# Side-chain substitutions in a minibinder against a Caudoviricetes peptidase

The starting design was an 81-residue minibinder that laid its beta strands against a peptidase from Caudoviricetes, possibly a single domain of that protein.

Target sequence: MGKHAKPKKSAIRAATVAGTLGTTLGLALVAPSDAQAATYKGPEALKVVAAQKGDWYKWGATGPSRFDCSGLMLYSFKKVGKTIPRTTNEQYNKATKISAGNRRVGDLVFLYSGTNEYHVMMYAGSGYVWHAPRTGERVKKERLWTSHVRYGRL

Starting binder sequence: EEVVTLEEAFEIAKKLNLDRLIVFTPKGFKPFSKATKEKAEKFLKKLESGKVKSVRMIDKKGNQYHFAKENGKIVVEARLR

The predicted pose of the binder on its target:
Amino acid sequence: MGKHAKPKKSAIRAATVAGTLGTTLGLALVAPSDAQAATYKGPEALKVVAAQKGDWYKWGATGPSRFDCSGLMLYSFKKVGKTIPRTTNEQYNKATKISAGNRRVGDLVFLYSGTNEYHVMMYAGSGYVWHAPRTGERVKKERLWTSHVRYGRL
Amino acid sequence: EEVVTLEEAFEIAKKLNLDRLIVFTPKGFKPFSKATKEKAEKFLKKLESGKVKSVRMIDKKGNQYHFAKENGKIVVEARLR
Repeated sequence: MGKHAKPKKSAIRAATVAGTLGTTLGLALVAPSDAQAATYKGPEALKVVAAQKGDWYKWGATGPSRFDCSGLMLYSFKKVGKTIPRTTNEQYNKATKISAGNRRVGDLVFLYSGTNEYHVMMYAGSGYVWHAPRTGERVKKERLWTSHVRYGRL
Repeated sequence: EEVVTLEEAFEIAKKLNLDRLIVFTPKGFKPFSKATKEKAEKFLKKLESGKVKSVRMIDKKGNQYHFAKENGKIVVEARLR
């Protein structure tokens, strides 16, 4: 008589992000959110973001020489073959929602107020982010200074 | 993108059904989830004087109005939802 033990893991990833242990043994499978993106390009896009270091911020700009926050992300993903939405809110809405503990290099990091995601950055590992910060500043890497953020993966 | 005077920026702010403001300072980002016309005018004055870098006004429909100072002039650009 085996014990038919259970499956605490059965619903985990499947319930929130995917997994499929319910139907398949998705235990070792990458969460469908990553697989359903078909082509996770965040780490490649991060290299493009970093290459824009020093470029000036400009509201409404999507490159190649000036960017707003979401325009930098759009430009960088486009360079690696992935089209993402233009605005910060739309980028968050399309992204797979990621917990802080599951964040990875190339994930997007969103500042928000209520339901408004008003700024987006890209996680660079070790608590750092890249972004186009604001008028009068340049694309830069800096330590993420707040935990009041949402993470998304495109 | 449109160049406006401070008074024209005030008139734009008065017409908006404001929901929130995001103020971009030299040192950070200051969101206000209870936007008022008085607060909007206060920060537009600070934009004119150079004490803040830009002001983003968001109306209840989600339209965004970004005010910045470029070449000594206030400019505004909208992103309609």

None of these binders was made or assayed, and all structures and binding effects are predictions.

Binder Phe29 lay among target Leu111, Tyr118, His119, Pro133, Arg134 and Trp145, with binder Ile22 and Pro31 also against Tyr118. Binder Arg56, His66, Glu77 and Arg79 gathered around target Trp59, while binder Glu1 and Glu70 formed salt bridges with target Lys58. Substitutions were always made in the binder, each on the best design up to that point, called the current lead.

## 1. Ser33 to Glu

Ser33, in a loop, only grazed target Ser113. Replacing it with Glu was expected to leave affinity about the same, and the starting design stayed. Glu33 hydrogen-bonded to target Ser113 and the Gly114 backbone, while binder Phe29 lost contact with target Pro133. Exposed hydrogen bonds compete with water, which may explain the lack of gain.

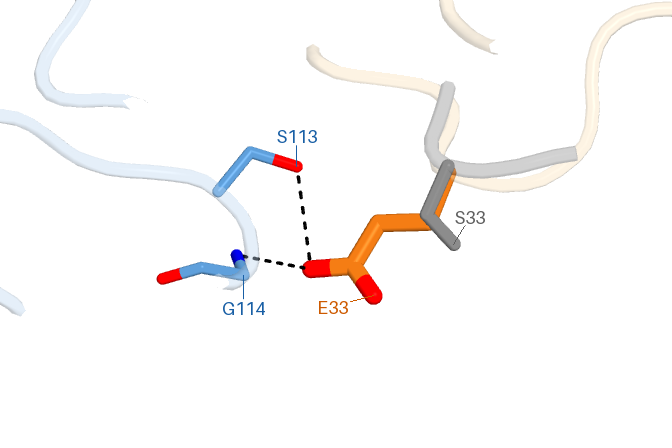
Ser33 to Glu beside target Ser113 and Gly114, with the old side chain gray, the new one orange and target residues blue. In every panel, a dashed line is a polar contact in that particular model; the text goes by what most predictions agree on, which may be fewer bonds.

## 2. Phe24 to Glu

Phe24, on the first strand, rested against target Arg134. Glu here was computed to be strongly favorable and was carried forward. It kept the Arg134 contact and hydrogen-bonded to the backbone and side chain of target Thr135. Elsewhere, binder Gln64 gained a bond to target Asn89, and binder Glu1 lost its salt bridge. A carboxylate probably suited this polar, positively charged loop better than a ring did.

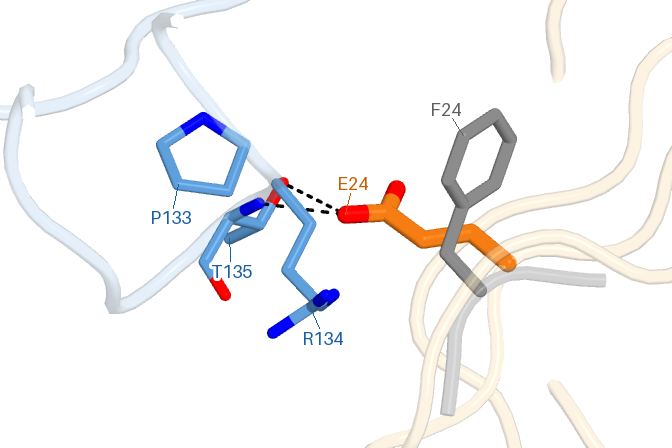
Phe24 to Glu, with target Pro133, Arg134 and Thr135.

## 3. Arg20 to Phe

Arg20, also on the first strand, touched and hydrogen-bonded to target Ser113. The change to Phe was expected to reduce affinity sharply and was dropped. Phe20 lay against target Asn116 instead, and binder Arg56 lost its bond to the target Tyr118 backbone. In this setting, the new packing apparently did not repay the lost polar contacts.

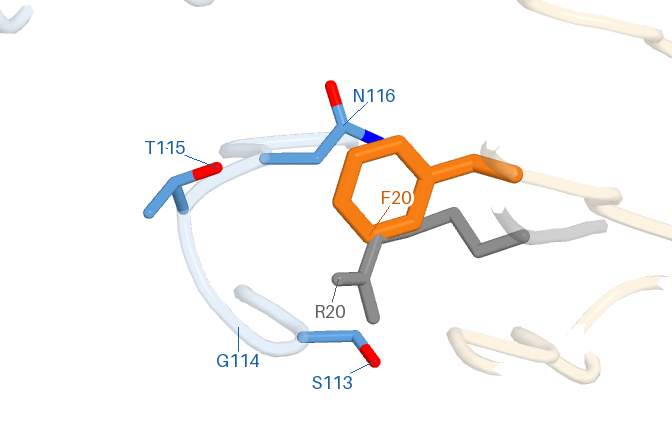
Arg20 to Phe, with target Ser113 through Asn116.

## 4. Arg20 to Phe, Phe29 to Tyr, Glu77 to Gln

In the current lead, Arg20 bonded to target Ser113, Phe29 touched target Tyr118, His119 and Arg134, and Glu77 brushed target Trp59. The combination was computed to be highly unfavorable and was discarded. Phe20 met Asn116, Gln77 settled against Trp59, and Tyr29 traded the Arg134 contact for a bond to the target Pro133 backbone. Phe20 had already fared poorly alone, so the other substitutions could not be judged.

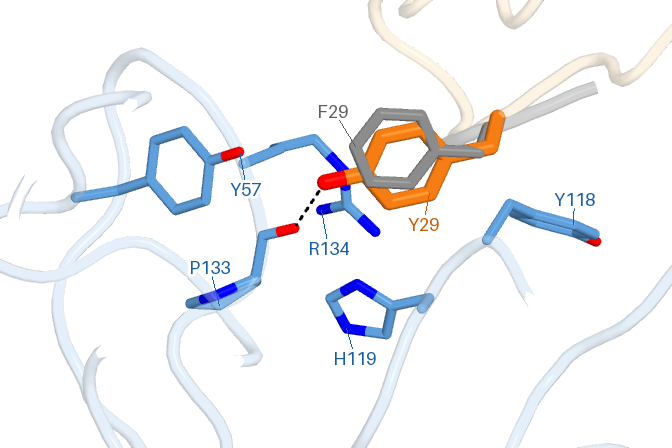
Phe29 to Tyr, with target Tyr118, His119, Pro133 and Arg134.

## 5. Phe29 to Trp

Phe29, on the second strand, sat against target Tyr118, His119 and Arg134. Trp was expected to enhance affinity, and this variant became the current lead. It retained those contacts and bonded to the target Pro133 backbone, while binder Glu77 gained a hydrogen bond to target Trp59. The indole probably helped by offering a broader aromatic face together with an NH donor.

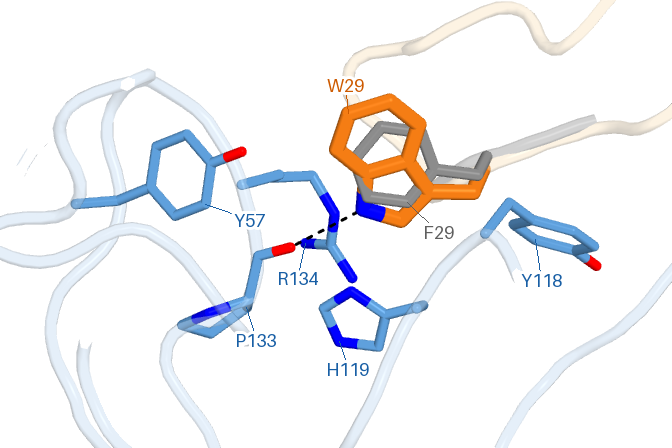
Phe29 to Trp, with target Tyr118, His119, Pro133 and Arg134.

## 6. Ser33 to Glu

Ser33 now had no consistent contact with the target. This time Glu was computed to be very unfavorable and was not kept. It bonded to target Ser113, but binder Arg56 lost its hold on the target Tyr118 backbone. Reaching Ser113 may have shifted the binder at that bond's expense.

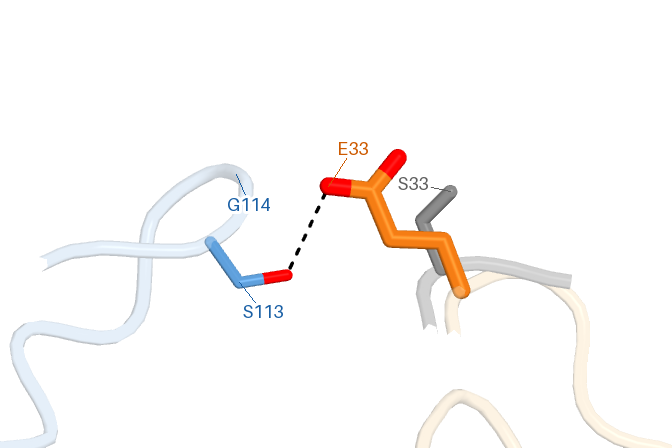
Ser33 to Glu, with target Ser113 and Gly114.

## 7. Arg20 to Ile

Arg20 still bonded to target Ser113. A large reduction in affinity was expected with Ile, so Arg stayed. Ile20 touched target Asn116, and binder Arg79 gained a salt bridge with target Asp68. However, binder Trp29 left target His119 and binder Glu77 lost its bond to target Trp59, suggesting a disturbance well beyond the substituted site.

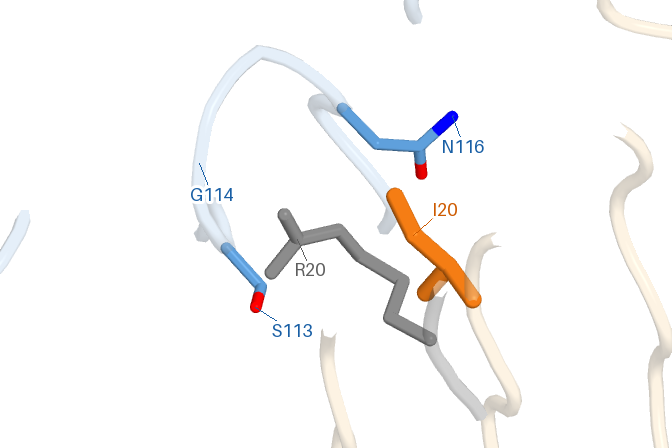
Arg20 to Ile, with target Ser113, Gly114 and Asn116.

## 8. Glu24 to Gln

Glu24 lay against target Arg134 and hydrogen-bonded to target Thr135. Gln was computed to be strongly unfavorable and was rejected. The binder could no longer be placed reliably. Since Gln is nearly the same shape as Glu, the negative charge probably mattered.

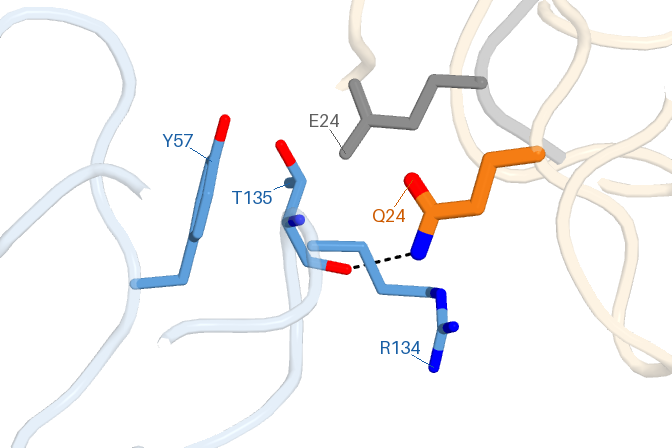
Glu24 to Gln, with target Tyr57, Arg134 and Thr135.

## 9. Glu24 to Trp, Arg56 to Lys, Glu70 to Asp

Glu24 held target Thr135, Arg56 touched target Trp59 and bonded to the target Tyr118 backbone, and Glu70 skimmed target Lys58. Together, the substitutions were expected to reduce affinity greatly, and none was kept. The binder docked differently, with Trp24 against target Pro133 and Arg134, Lys56 bonded to the Tyr118 backbone, and Asp70 against Thr135. Losing Glu24's hydrogen bonds was a plausible cause, though it was not isolated.

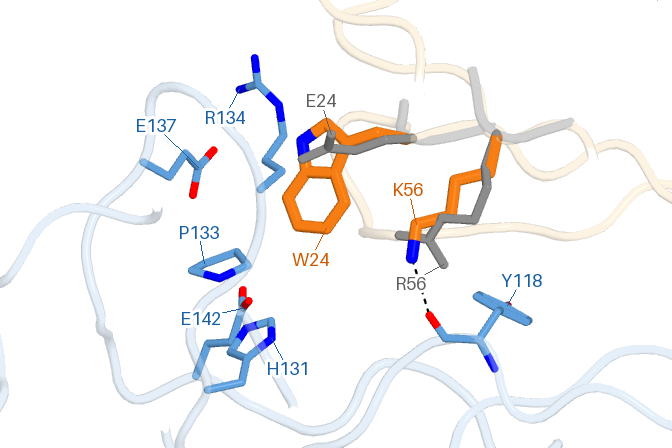
Glu24 to Trp and Arg56 to Lys near target Tyr118, Pro133 and Arg134, with the old binder laid onto the new pose.

## 10. Glu24 to Phe

This trial restored the original residue where Glu24 met target Arg134 and Thr135. The reversion was computed to be highly unfavorable, and Glu stayed. No dependable binding mode emerged, suggesting that Trp29 could not compensate for the missing carboxylate.

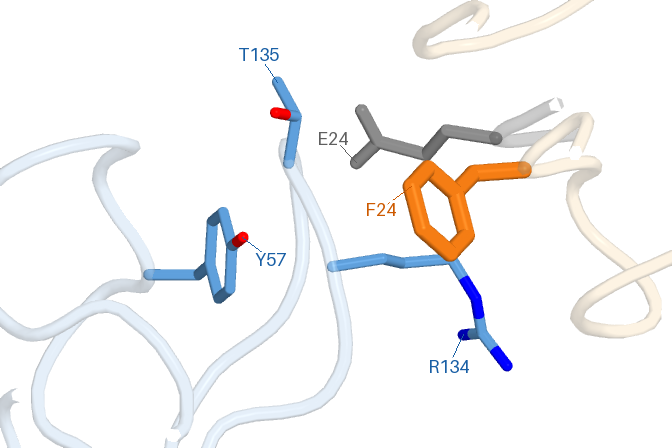
Glu24 to Phe, with target Tyr57, Arg134 and Thr135.

## 11. Arg20 to Gln, Trp29 to Ile, Glu77 to Val

Arg20 bonded to target Ser113, Trp29 occupied the patch around target Tyr118, and Glu77 bonded to target Trp59. Affinity was expected to be much reduced, and the variant was dropped. Its placement was uncertain. Ile and Val offer neither aromatic surface nor side-chain hydrogen bonds, but no single substitution could be blamed.

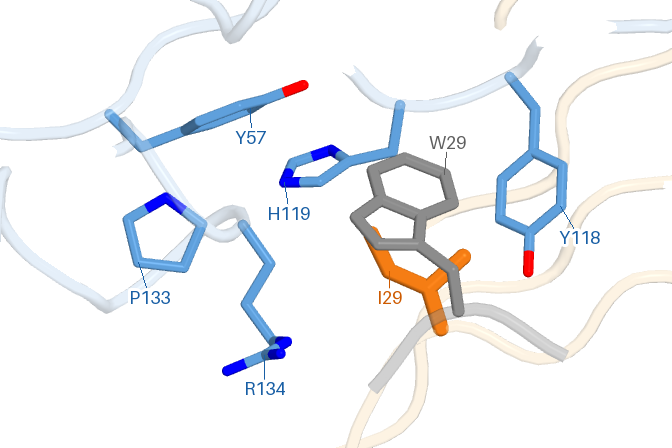
Trp29 to Ile, with target Tyr118, His119, Pro133 and Arg134.

## 12. Pro26 to Lys, Arg56 to Gln, Arg79 to Trp

Pro26, in a loop, lightly touched target Arg134 and Glu137. Arg56 and Arg79 flanked target Trp59, with Arg79 near the like charge of target Arg86. The set was computed to be very unfavorable and was discarded. No trustworthy complex was obtained, so any relief of charge repulsion may have been outweighed by losses elsewhere.

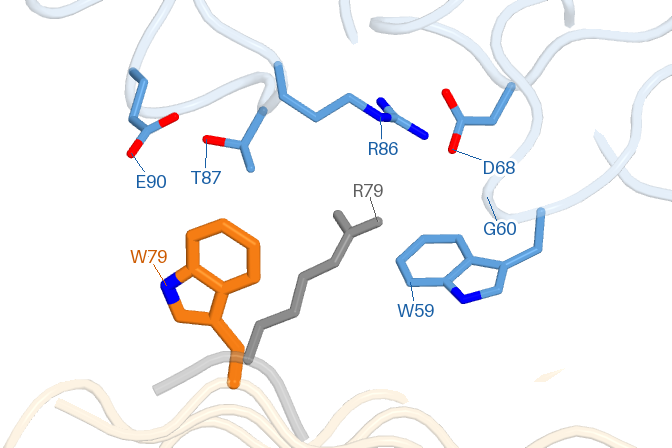
Arg79 to Trp near target Trp59, Asp68 and Arg86, with the variant laid onto the earlier pose.

## 13. Glu24 to Asp

Glu24 reached past the binder's first strand to target Arg134 and Thr135. Shortening it to Asp was expected to reduce affinity severely, and Glu remained. The pose became unreliable even with the charge preserved, so side-chain length probably mattered too.

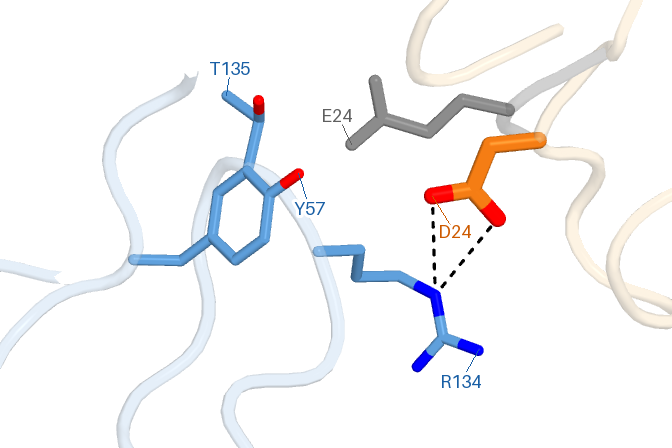
Glu24 to Asp, with target Tyr57, Arg134 and Thr135.

## 14. Glu24 to Lys

Lys reversed the charge of Glu24, beside target Arg134 and Thr135. It was computed to be strongly unfavorable and was rejected. The binder found no convincing position, plausibly because Lys would repel Arg134 and cannot accept hydrogen bonds from Thr135.

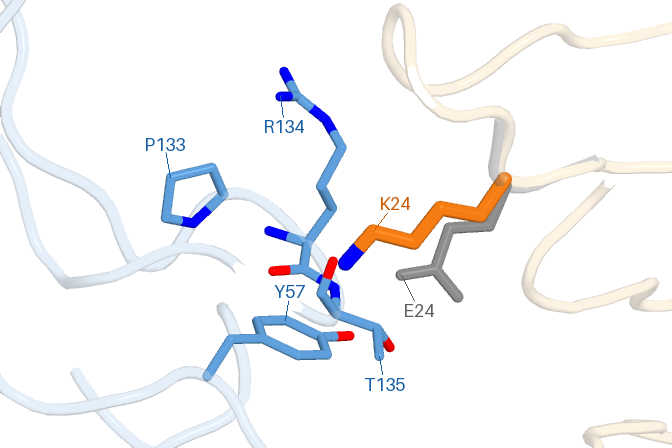
Glu24 to Lys near target Arg134 and Thr135, with the variant laid onto the earlier pose.

## 15. Ile22 to Arg, Gly28 to Leu, Arg56 to Ile

Ile22 leaned on target Tyr118, Gly28 just reached target Arg134, and Arg56 spanned target Trp59 and the Tyr118 backbone. These substitutions were expected to reduce affinity greatly and were not retained. The docking was unresolved. Burying a charge at position 22, crowding at 28 or losing the donor at 56 could each have contributed.

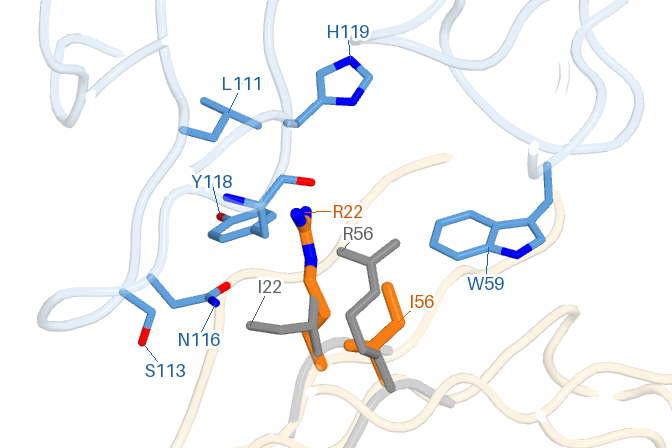
Ile22 to Arg and Arg56 to Ile near target Trp59 and Tyr118, with the variant laid onto the earlier pose.

## 16. His66 to Trp

His66, on the fourth strand, lay against target Trp59. Trp was computed to be highly unfavorable, so His stayed. No reliable arrangement was found, perhaps because the larger ring did not fit among the binder side chains already surrounding Trp59.

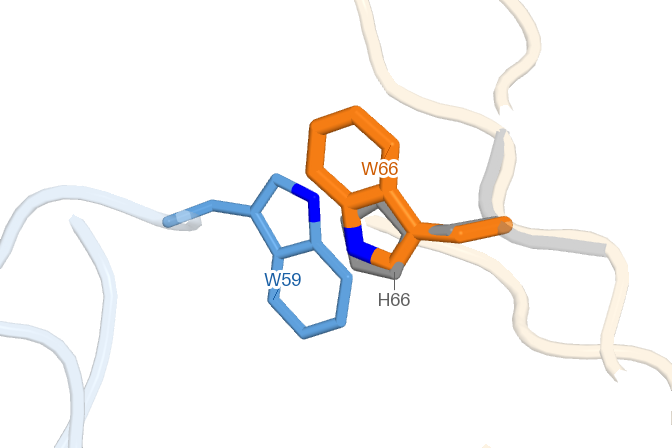
His66 to Trp beside target Trp59, with the variant laid onto the earlier pose.

## 17. Arg56 to Tyr

Arg56, on the third strand, touched target Trp59 and bonded to the target Tyr118 backbone. Tyr was expected to reduce affinity steeply and was dropped. The model gave no settled pose. A rigid ring probably could not reach the backbone as a long, flexible, positively charged side chain could.

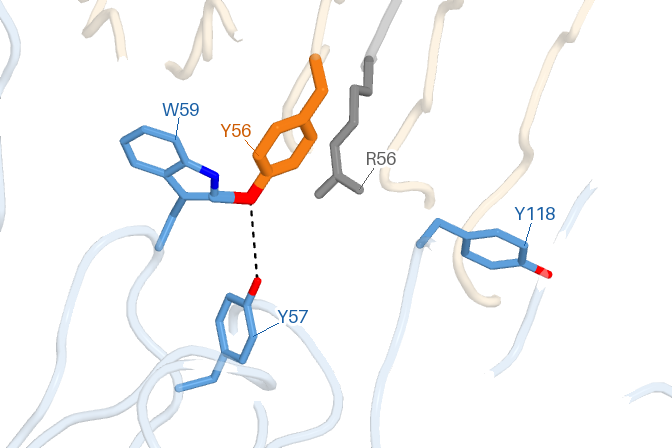
Arg56 to Tyr, with target Tyr57, Trp59 and Tyr118.

## 18. Arg20 to Phe, Ser54 to Ala, Glu77 to Gln

Arg20 bonded to target Ser113 and Glu77 to target Trp59, while Ser54 made no lasting target contact. The combination was computed to be favorable and became the current lead.

Phe20 met target Asn116, Ala54 brushed target Thr135, and Gln77 rested on Trp59. Binder Trp29 gave up its backbone bond but gained packing with target Leu111 and Pro133, and binder Glu1 regained target Lys58. Unlike in trial 3, binder Arg56 kept its bond to target Tyr118, although it left Trp59. Phe20 and Gln77 had fared poorly in trial 4, so their effect apparently depended on context, here Trp29 and Ala54. No one substitution could be credited.

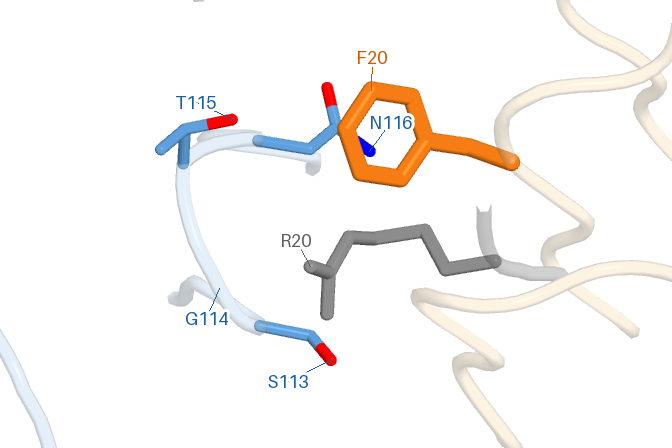
Arg20 to Phe, with target Ser113 through Asn116.

## 19. Ser33 to Glu

Ser33 now lay directly against target Ser113. Glu was computed to be roughly neutral, and Ser was retained. As in trial 1, added hydrogen bonds to target Ser113 and the Gly114 backbone brought no evident benefit.

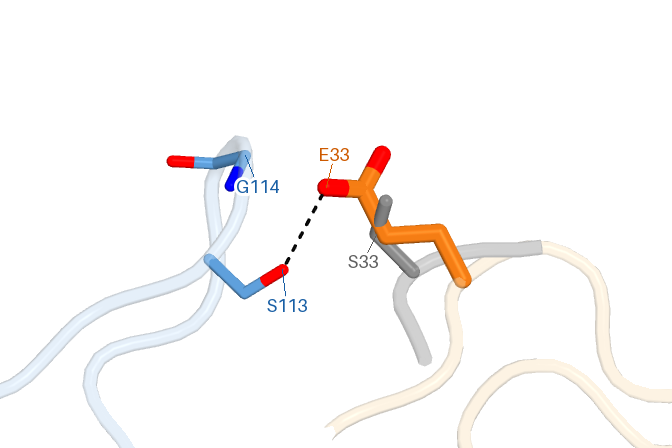
Ser33 to Glu, with target Ser113 and Gly114.

## The final design and what the target wants

The best design came from trial 18 and carried Phe20, Glu24, Trp29, Ala54 and Gln77. Its interface was modelled with confidence, and its expected affinity was far above that of the starting design.

Final binder sequence: EEVVTLEEAFEIAKKLNLDFLIVETPKGWKPFSKATKEKAEKFLKKLESGKVKAVRMIDKKGNQYHFAKENGKIVVQARLR

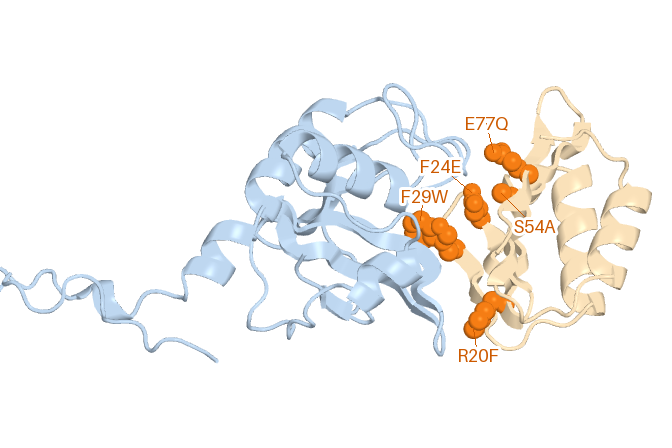
The final complex, with the target pale blue, the binder pale orange and side chains that differ from the start as orange spheres.

The predictions favored Glu at binder position 24, with both the charge and the reach to meet target Arg134 and Thr135. At position 29 they favored Trp, spread across the patch around target Tyr118, His119 and Pro133, with binder Ile22 and Pro31 alongside. They also supported keeping binder Arg56 as a donor to the target Tyr118 backbone and binder His66 against target Trp59. Phe20, Ala54 and Gln77 were supported only as a group, in the presence of Trp29.

The predictions argued against shorter, neutral, aromatic or positive replacements for Glu24, against Tyr at 56 or Trp at 66, and against putting a hydrophobic residue at 20 as a lone change. Glu33 added hydrogen bonds without ever improving computed binding, so a new contact was best judged by what happened to the rest of the interface.